# Fitting a minibinder to the helices of a Paenibacillaceae transcriptional regulator

The chemical problem at this site was to cover a long strip of leucine, isoleucine, valine and methionine side chains while accommodating the glutamates and lysines scattered along it. The surface, almost entirely helical, belongs to a transcriptional regulator from Paenibacillaceae, and the binder set against it was a three-helix protein of 67 residues.

Target sequence: MTLYRIGELAKAAHTSERTIDYYTKLGLIAPESRSVKNYRLYSHETLVALERINQLKQEKYTLDEIKSIMSKWNAATSENDVSDRLAELELQMQRLEREVKALEPVINGLKPVQARRALAALLPQGVACMEAIKLLLTQGPPM

Starting binder: MTEEDLERVLRRLPTRRSRRRAIRILRIARRWAAFFMKYTDDPELYRETRRHYEDLSEIIDLLEANQ

Predicted structure:
Amino acid sequence: MTLYRIGELAKAAHTSERTIDYYTKLGLIAPESRSVKNYRLYSHETLVALERINQLKQEKYTLDEIKSIMSKWNAATSENDVSDRLAELELQMQRLEREVKALEPVINGLKPVQARRALAALLPQGVACMEAIKLLLTQGPPM
Amino acid sequence: MTEEDLERVLRRLPTRRSRRRAIRILRIARRWAAFFMKYTDDPELYRETRRHYEDLSEIIDLLEANQ
């Protein structure tokens, strides 16, 4: 297992120590351990996380959104068990499906504008779930 | 989706049980995408959702072929 001091991590991630310290203080990343002399040691998984944060910034997510996305991603990678995260997403997707099925007879009788308004709360949530599934399956650390 | 992305999907779902669960979830998500495309009149949201539909379909096909 390769461990990085903050300066080594900064070089590997092509970023600054200030940026790594800032992300650590925000809880977006965390050191793996501390050395005997109490300086931070980061793992290769942190390098992967920094690349992910960078991608999300390029996609115009806010810091609060990035923190939420990374929290879900970190939970999956800290378990190193995609199965638990998929079970959570399955429950959420089943809930969304039940809500759509309950609304579908009503929605089929509505004009498109009215249907869109009735579904407004579900549409962003459904898109977020689809993105989370894709990210979970394609972006996690090597197993 | 890239070949690397698809290869990673198979590695992250190593068992038949995990692949079957993923297929169920992805099929729900794909039905949601189809439903959303039917009712949205925002062309940007439509294109984004269509992209998700296509990506989900590609993953489903991959997993079904590798059971």

All structures and changes in binding described here came from computational prediction, and none was measured. Each design made one swap in the parent sequence, meaning the best binder up to that point.

## The N-terminus and the first loop

The M1N variant was predicted to bind the target worse than the starting sequence. Binder M1 had only grazed target T138, and with asparagine there the complex could not be placed with confidence. So marginal a contact does not explain the result. Methionine stayed.

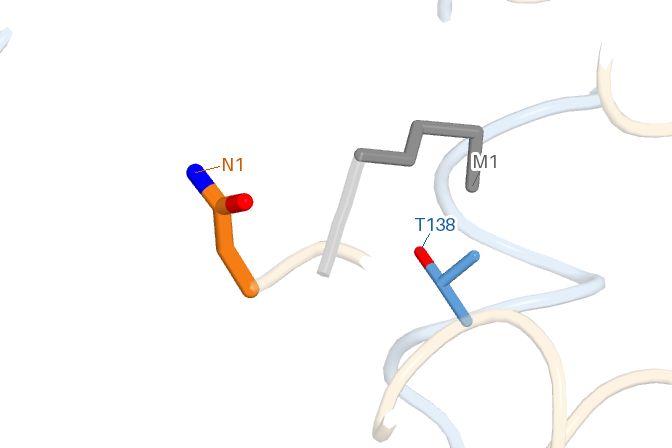
M1N beside target T138, with the variant laid onto the earlier pose and, as in every close-up, the old side chain gray, the new one orange and target residues blue. Dashes in these pictures mark polar contacts in a single prediction; the description keeps to bonds found in a majority of the models.

L13T appeared inconsequential for predicted binding. In the loop after the binder's first helix, leucine had rested on target L137, whereas the shorter, more polar threonine only brushed target L86 and L137. Elsewhere gains and losses were mixed: binder H52 found a hydrogen bond to target K134, for example, while binder A33 left target M130. The loop contact seemed dispensable, but the swap offered no advantage and was not kept.

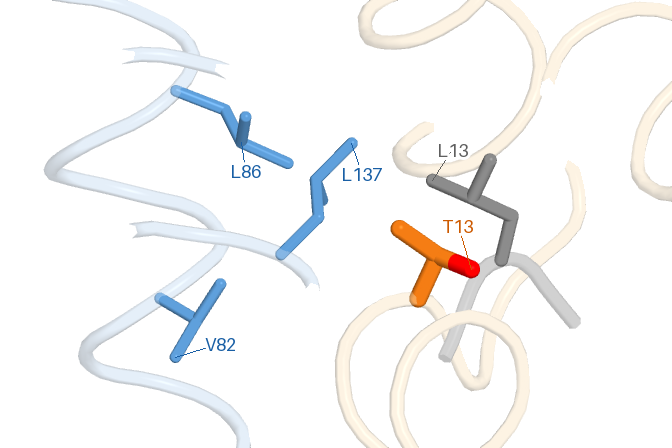
L13T with target V82, L86 and L137.

## The faces of the second and third helices

Once H52Y was made, the modelled interaction was undermined. Histidine on the binder's third helix had lain against target M130 and E131, and the tyrosine variant gave no reliable pose. A compact, polar ring may suit this boundary between greasy and charged surface better than a longer phenol.

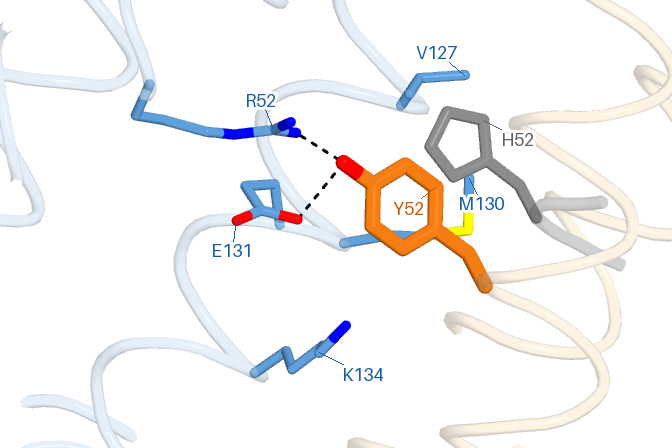
H52Y with target residues including V127, M130, E131 and K134.

Checked in silico, A33T looked like a downgrade. Binder A33, on the second helix, had set its methyl group against target M130, and no convincing complex emerged with threonine. Its branched, hydroxyl-bearing side chain may have crowded the methionine, and it is also a poorer helix former than alanine.

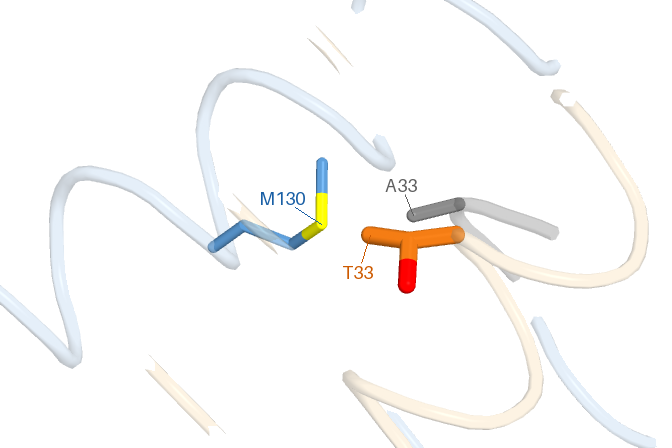
A33T beside target M130.

Y39H was neutral for computed binding. Histidine kept the tyrosine's packing against target I107 and L119 but gave up its hydrogen bond to target N108. Binder A33 and D41 also lost their packing on target M130 and R116, respectively. Apparently a smaller polar ring could cover this patch, and the bond to the asparagine was not essential. Tyrosine was retained.

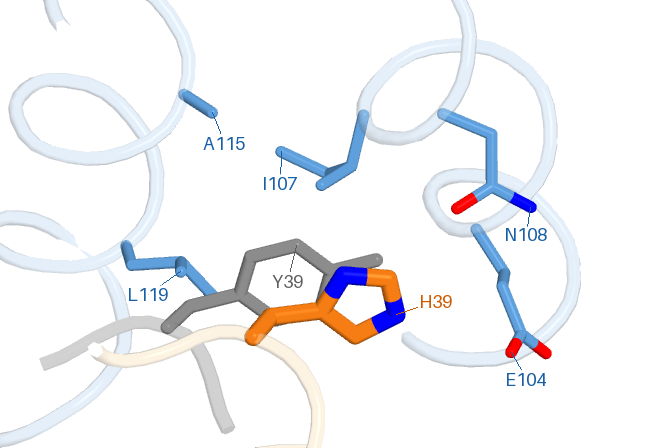
Y39H with target E104, I107, N108, A115 and L119.

The I25Y variant was expected to bind less well. Binder I25 had nestled among target L86, E90 and I133, bridging two helical stretches, and tyrosine left the binding pose uncertain. The likeliest reading is that this recess could not take a long aromatic side chain. The starting binder was still the parent sequence.

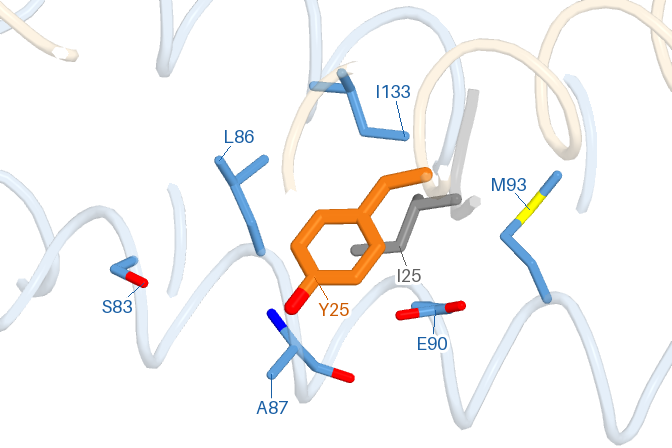
I25Y among target residues including L86, E90, M93 and I133.

T49L appeared beneficial to binding in the prediction. Threonine on the binder's third helix had made glancing contact with target V127 and M130, and leucine made an equally light one with target L123. More changed at other positions: binder I25 and W32 both reached target M93, and W32 gained target E97 while losing V100. Binder L56 also left target M130. Leucine's own contact hardly explains the gain, but as a good hydrophobic helix former it may have adjusted how the bundle sat. T49L entered the parent sequence.

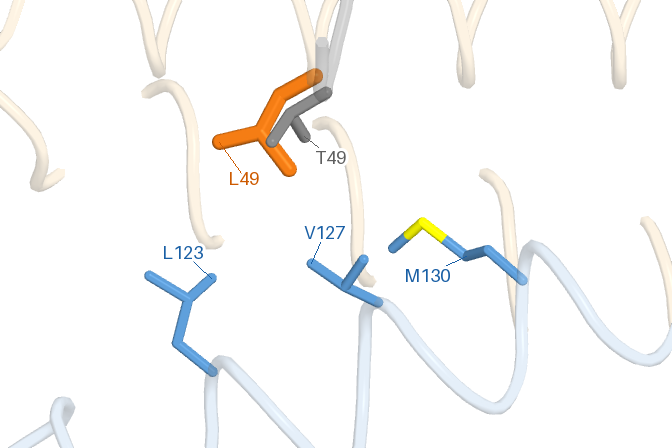
T49L with target L123, V127 and M130.

With F36D in place, the predicted interaction weakened. Phenylalanine had covered target L122 and L123, while aspartate reached only L123. Binder W32 lost target M93 and E97, and new contacts from binder R12 to the target's tail evidently did not compensate. Putting a short carboxylate against leucines probably sacrificed hydrophobic burial and added the cost of stripping water from a charge.

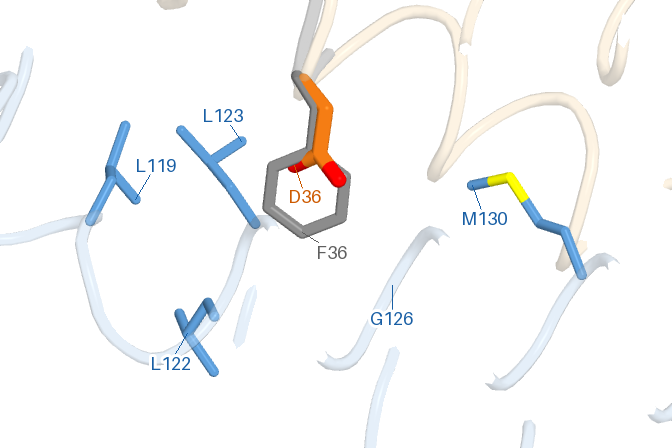
F36D with target L119, L122, L123, G126 and M130.

## The rim at target T138 and the methionine patch

D5L came out of the calculation looking like a step down. On the binder's first helix, aspartate and leucine both leaned on target T138, but after the swap binder R8 no longer did, and binder D55 lost its packing against target K134. Extra hydrophobic surface bought no new partner. Aspartate may simply be better suited to a rim position near the start of a helix, where negative charge is often stabilizing.

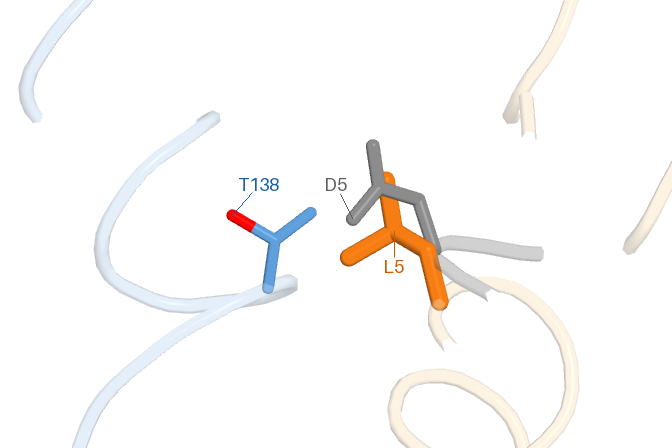
D5L beside target T138.

A29K was strongly unfavorable for predicted binding. Binder A29 had sat just within reach of target M93, M130 and I133, and the lysine variant had no dependable pose. Those light contacts could be mistaken for spare room. More probably the alanine marked a close approach between helices, where a long, charged side chain had neither space nor a partner.

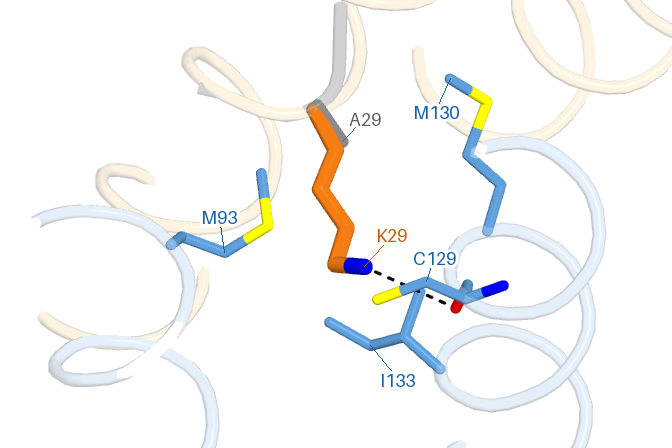
A29K with target M93, C129, M130 and I133.

The W32I variant was predicted to bind the target better. Tryptophan had spread across target M93, L96, E97, G126 and C129, whereas isoleucine held target L96 and E97 and picked up M130. Binder A29 now packed against target M93, and binder Y39 gained a hydrogen bond to target E104. Removing the bulky indole may have let the second helix seat more closely. The parent sequence became T49L+W32I.

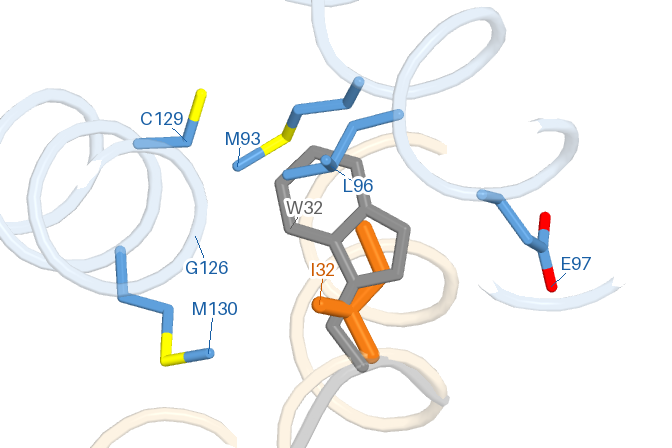
W32I among target M93, L96, E97, G126, C129 and M130.

## Around target L137 and L86

L13T, tried on this new background, again appeared to make little difference to modelled binding. The leucine's packing on target L137 dwindled to a light touch, and binder I25 lost target M93. A similar outcome in two backgrounds suggested that this loop position contributed little. Leucine remained.

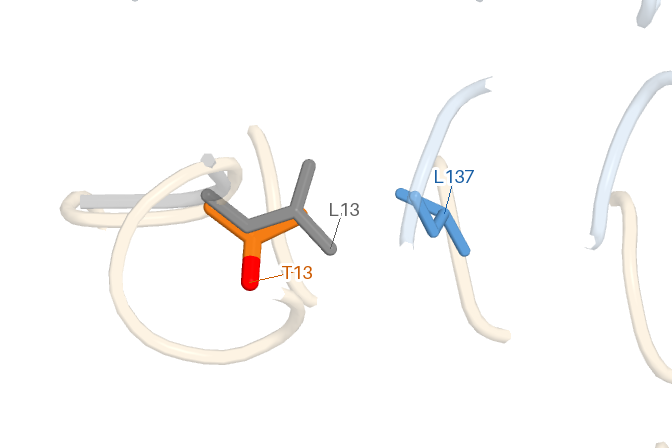
L13T beside target L137, with the old binder laid onto the new pose.

Once V9D was introduced, the computed interaction was severely undermined. Valine had packed against target L137, and their backbones had shared a hydrogen bond. Aspartate contacted target L137 and T138 but lacked that bond. Its neighbors suffered too: binder D5 and R8 came off target T138, and binder R12 lost its hydrogen bond to the backbone of target L136. A charge pressed against leucine plausibly disturbed the fit of the whole first helix.

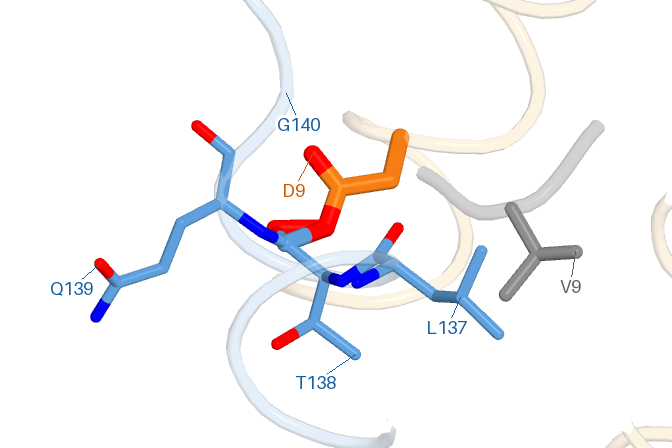
V9D with target L137, T138, Q139 and G140.

In silico, R21L looked like a wash. Arginine had lain along target L86 and formed a salt bridge with target E90, and leucine kept only the packing. Exposed salt bridges often yield little net energy because water solvates the separate charges so well, which may be why this one could go. The swap was not carried forward.

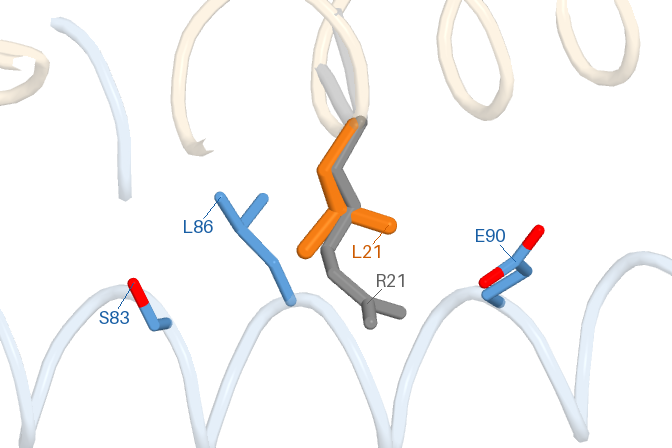
R21L with target S83, L86 and E90, the old binder laid onto the new pose.

L26F was unfavorable for modelled binding. Phenylalanine touched the same target residues as leucine, I133 and L137. However, binder I25 and A29 both lost target M93, and binder H52 lost its hydrogen bond to target K134, although binder R12 gained one to the backbone of target G140. The larger ring may have wedged the middle of the interface apart.

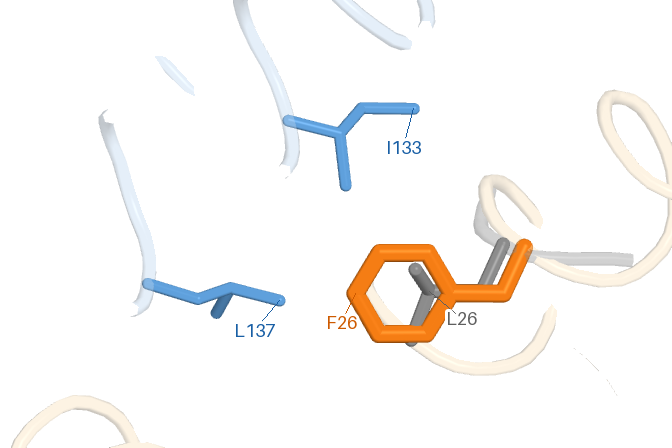
L26F beside target I133 and L137.

## Along the second helix

The Y39L variant was computed to bind worse. Leucine preserved the contacts with target I107 and L119 but lost both the packing and the hydrogen bond that tyrosine had made with target E104. Binder I25 and A29 also withdrew from target M93. Since histidine had been tolerated, albeit in an earlier parent sequence, this position seemed to prefer a flat ring with a polar edge to plain hydrocarbon.

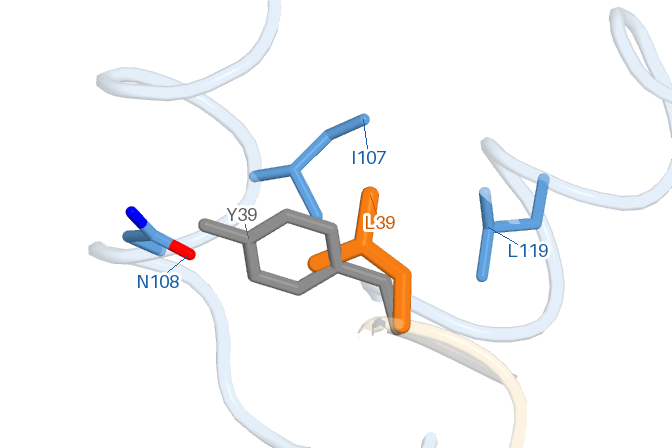
Y39L with target I107, N108 and L119, the old binder laid onto the new pose.

V9L appeared detrimental to predicted binding. Leucine still met target L137, but the backbone hydrogen bond disappeared and binder D5 and R8 left target T138, which binder I59 now touched. Aspartate had caused the same losses with a larger penalty. Together the two swaps suggested that valine's compact shape positioned the first helix, and that charge did additional harm.

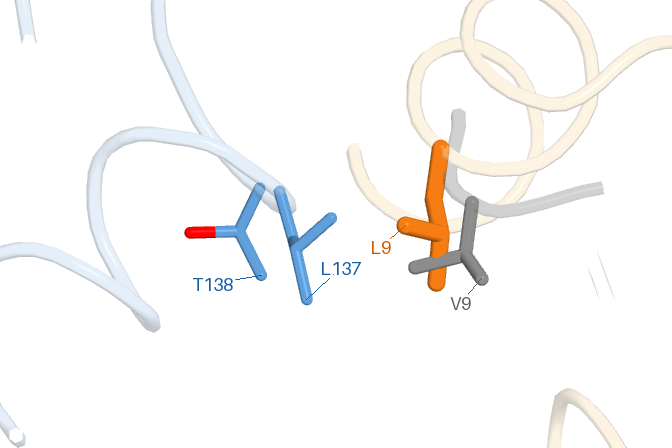
V9L beside target L137 and T138.

Once I25V was made, the modelled interaction was strengthened. Valine, one carbon smaller, kept the contacts with target E90, M93 and I133 and exchanged target L86 for L89. Given the poor showing of tyrosine here, the recess appeared to be shallow and best filled by a small branched side chain. The parent sequence became T49L+W32I+I25V.

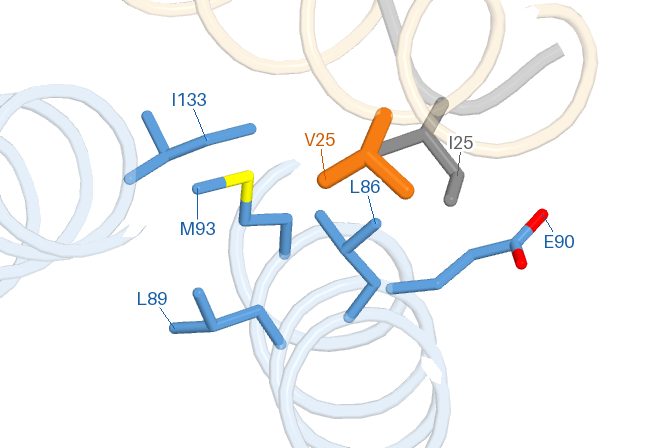
I25V among target L86, L89, E90, M93 and I133.

Checked computationally, I32W, which restored the original tryptophan, looked like a downgrade. The indole kept target M93 and L96 and reached V100, L122 and G126, but gave up target E97 and M130. Despite some new contacts elsewhere, binder A29 lost its packing on target M93, binder F36 on target V100, and binder Y39 on target E104. This echoed the earlier comparison and supported the idea that bulk here hindered the seating of neighboring residues. Isoleucine stayed.

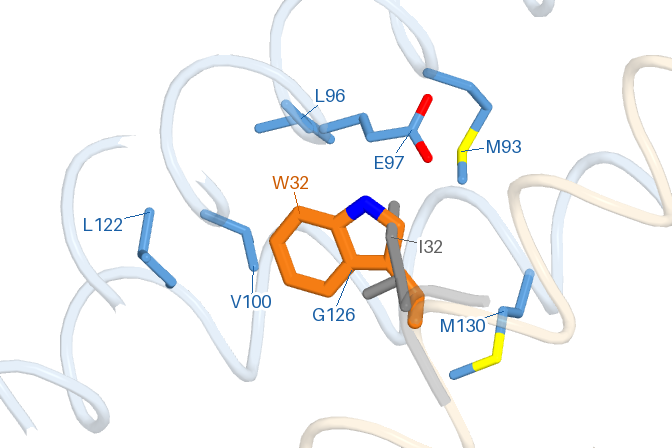
I32W with target M93, L96, E97, V100, L122, G126 and M130.

## The interface as a whole

The best design carried T49L+W32I+I25V and was predicted to bind far better than the start, with a confidently modelled interface.

Final binder: MTEEDLERVLRRLPTRRSRRRAIRVLRIARRIAAFFMKYTDDPELYRELRRHYEDLSEIIDLLEANQ

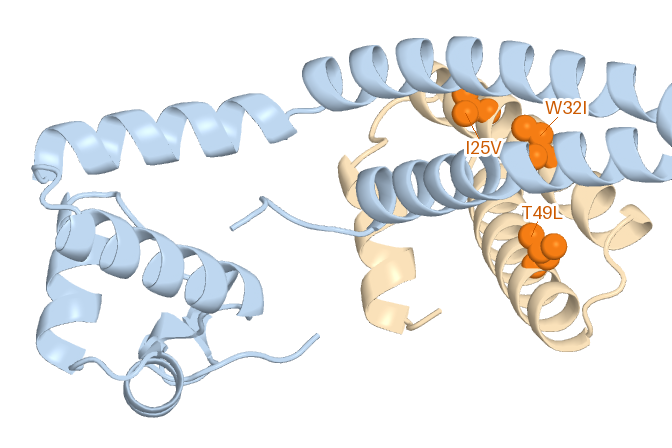
The whole final complex, with the target pale blue, the binder pale orange and the side chains that differ from the start as orange spheres.

The predictions favored a second helix that presented modestly sized hydrophobic side chains to the patch around target M93, M130 and I133. On the binder, that meant valine at 25, leucine at 26, alanine at 29 and 33, and isoleucine at 32. Rings were preferred farther along, with binder F36 against target L119, L122 and L123, and a polar aromatic at binder position 39 near target E104 and I107.

On the flanking helices, the predictions favored binder V9 against target L137, aspartate at binder position 5, leucine at 49 and histidine at 52. Binder R24, R31, K38 and D55 lined the interface with salt bridges to target E90, E97, E104 and K134, respectively, though their individual worth went untested. Binder positions 13 and 21 tolerated the swaps tried.

The main thing to avoid, by these predictions, was charge facing the hydrophobic strip, above all at binder positions 9 and 29 and also at 36. Next came extra bulk at binder positions 9, 25, 26, 32 and 33, where a larger side chain consistently lowered predicted binding, even when it reached more of the target.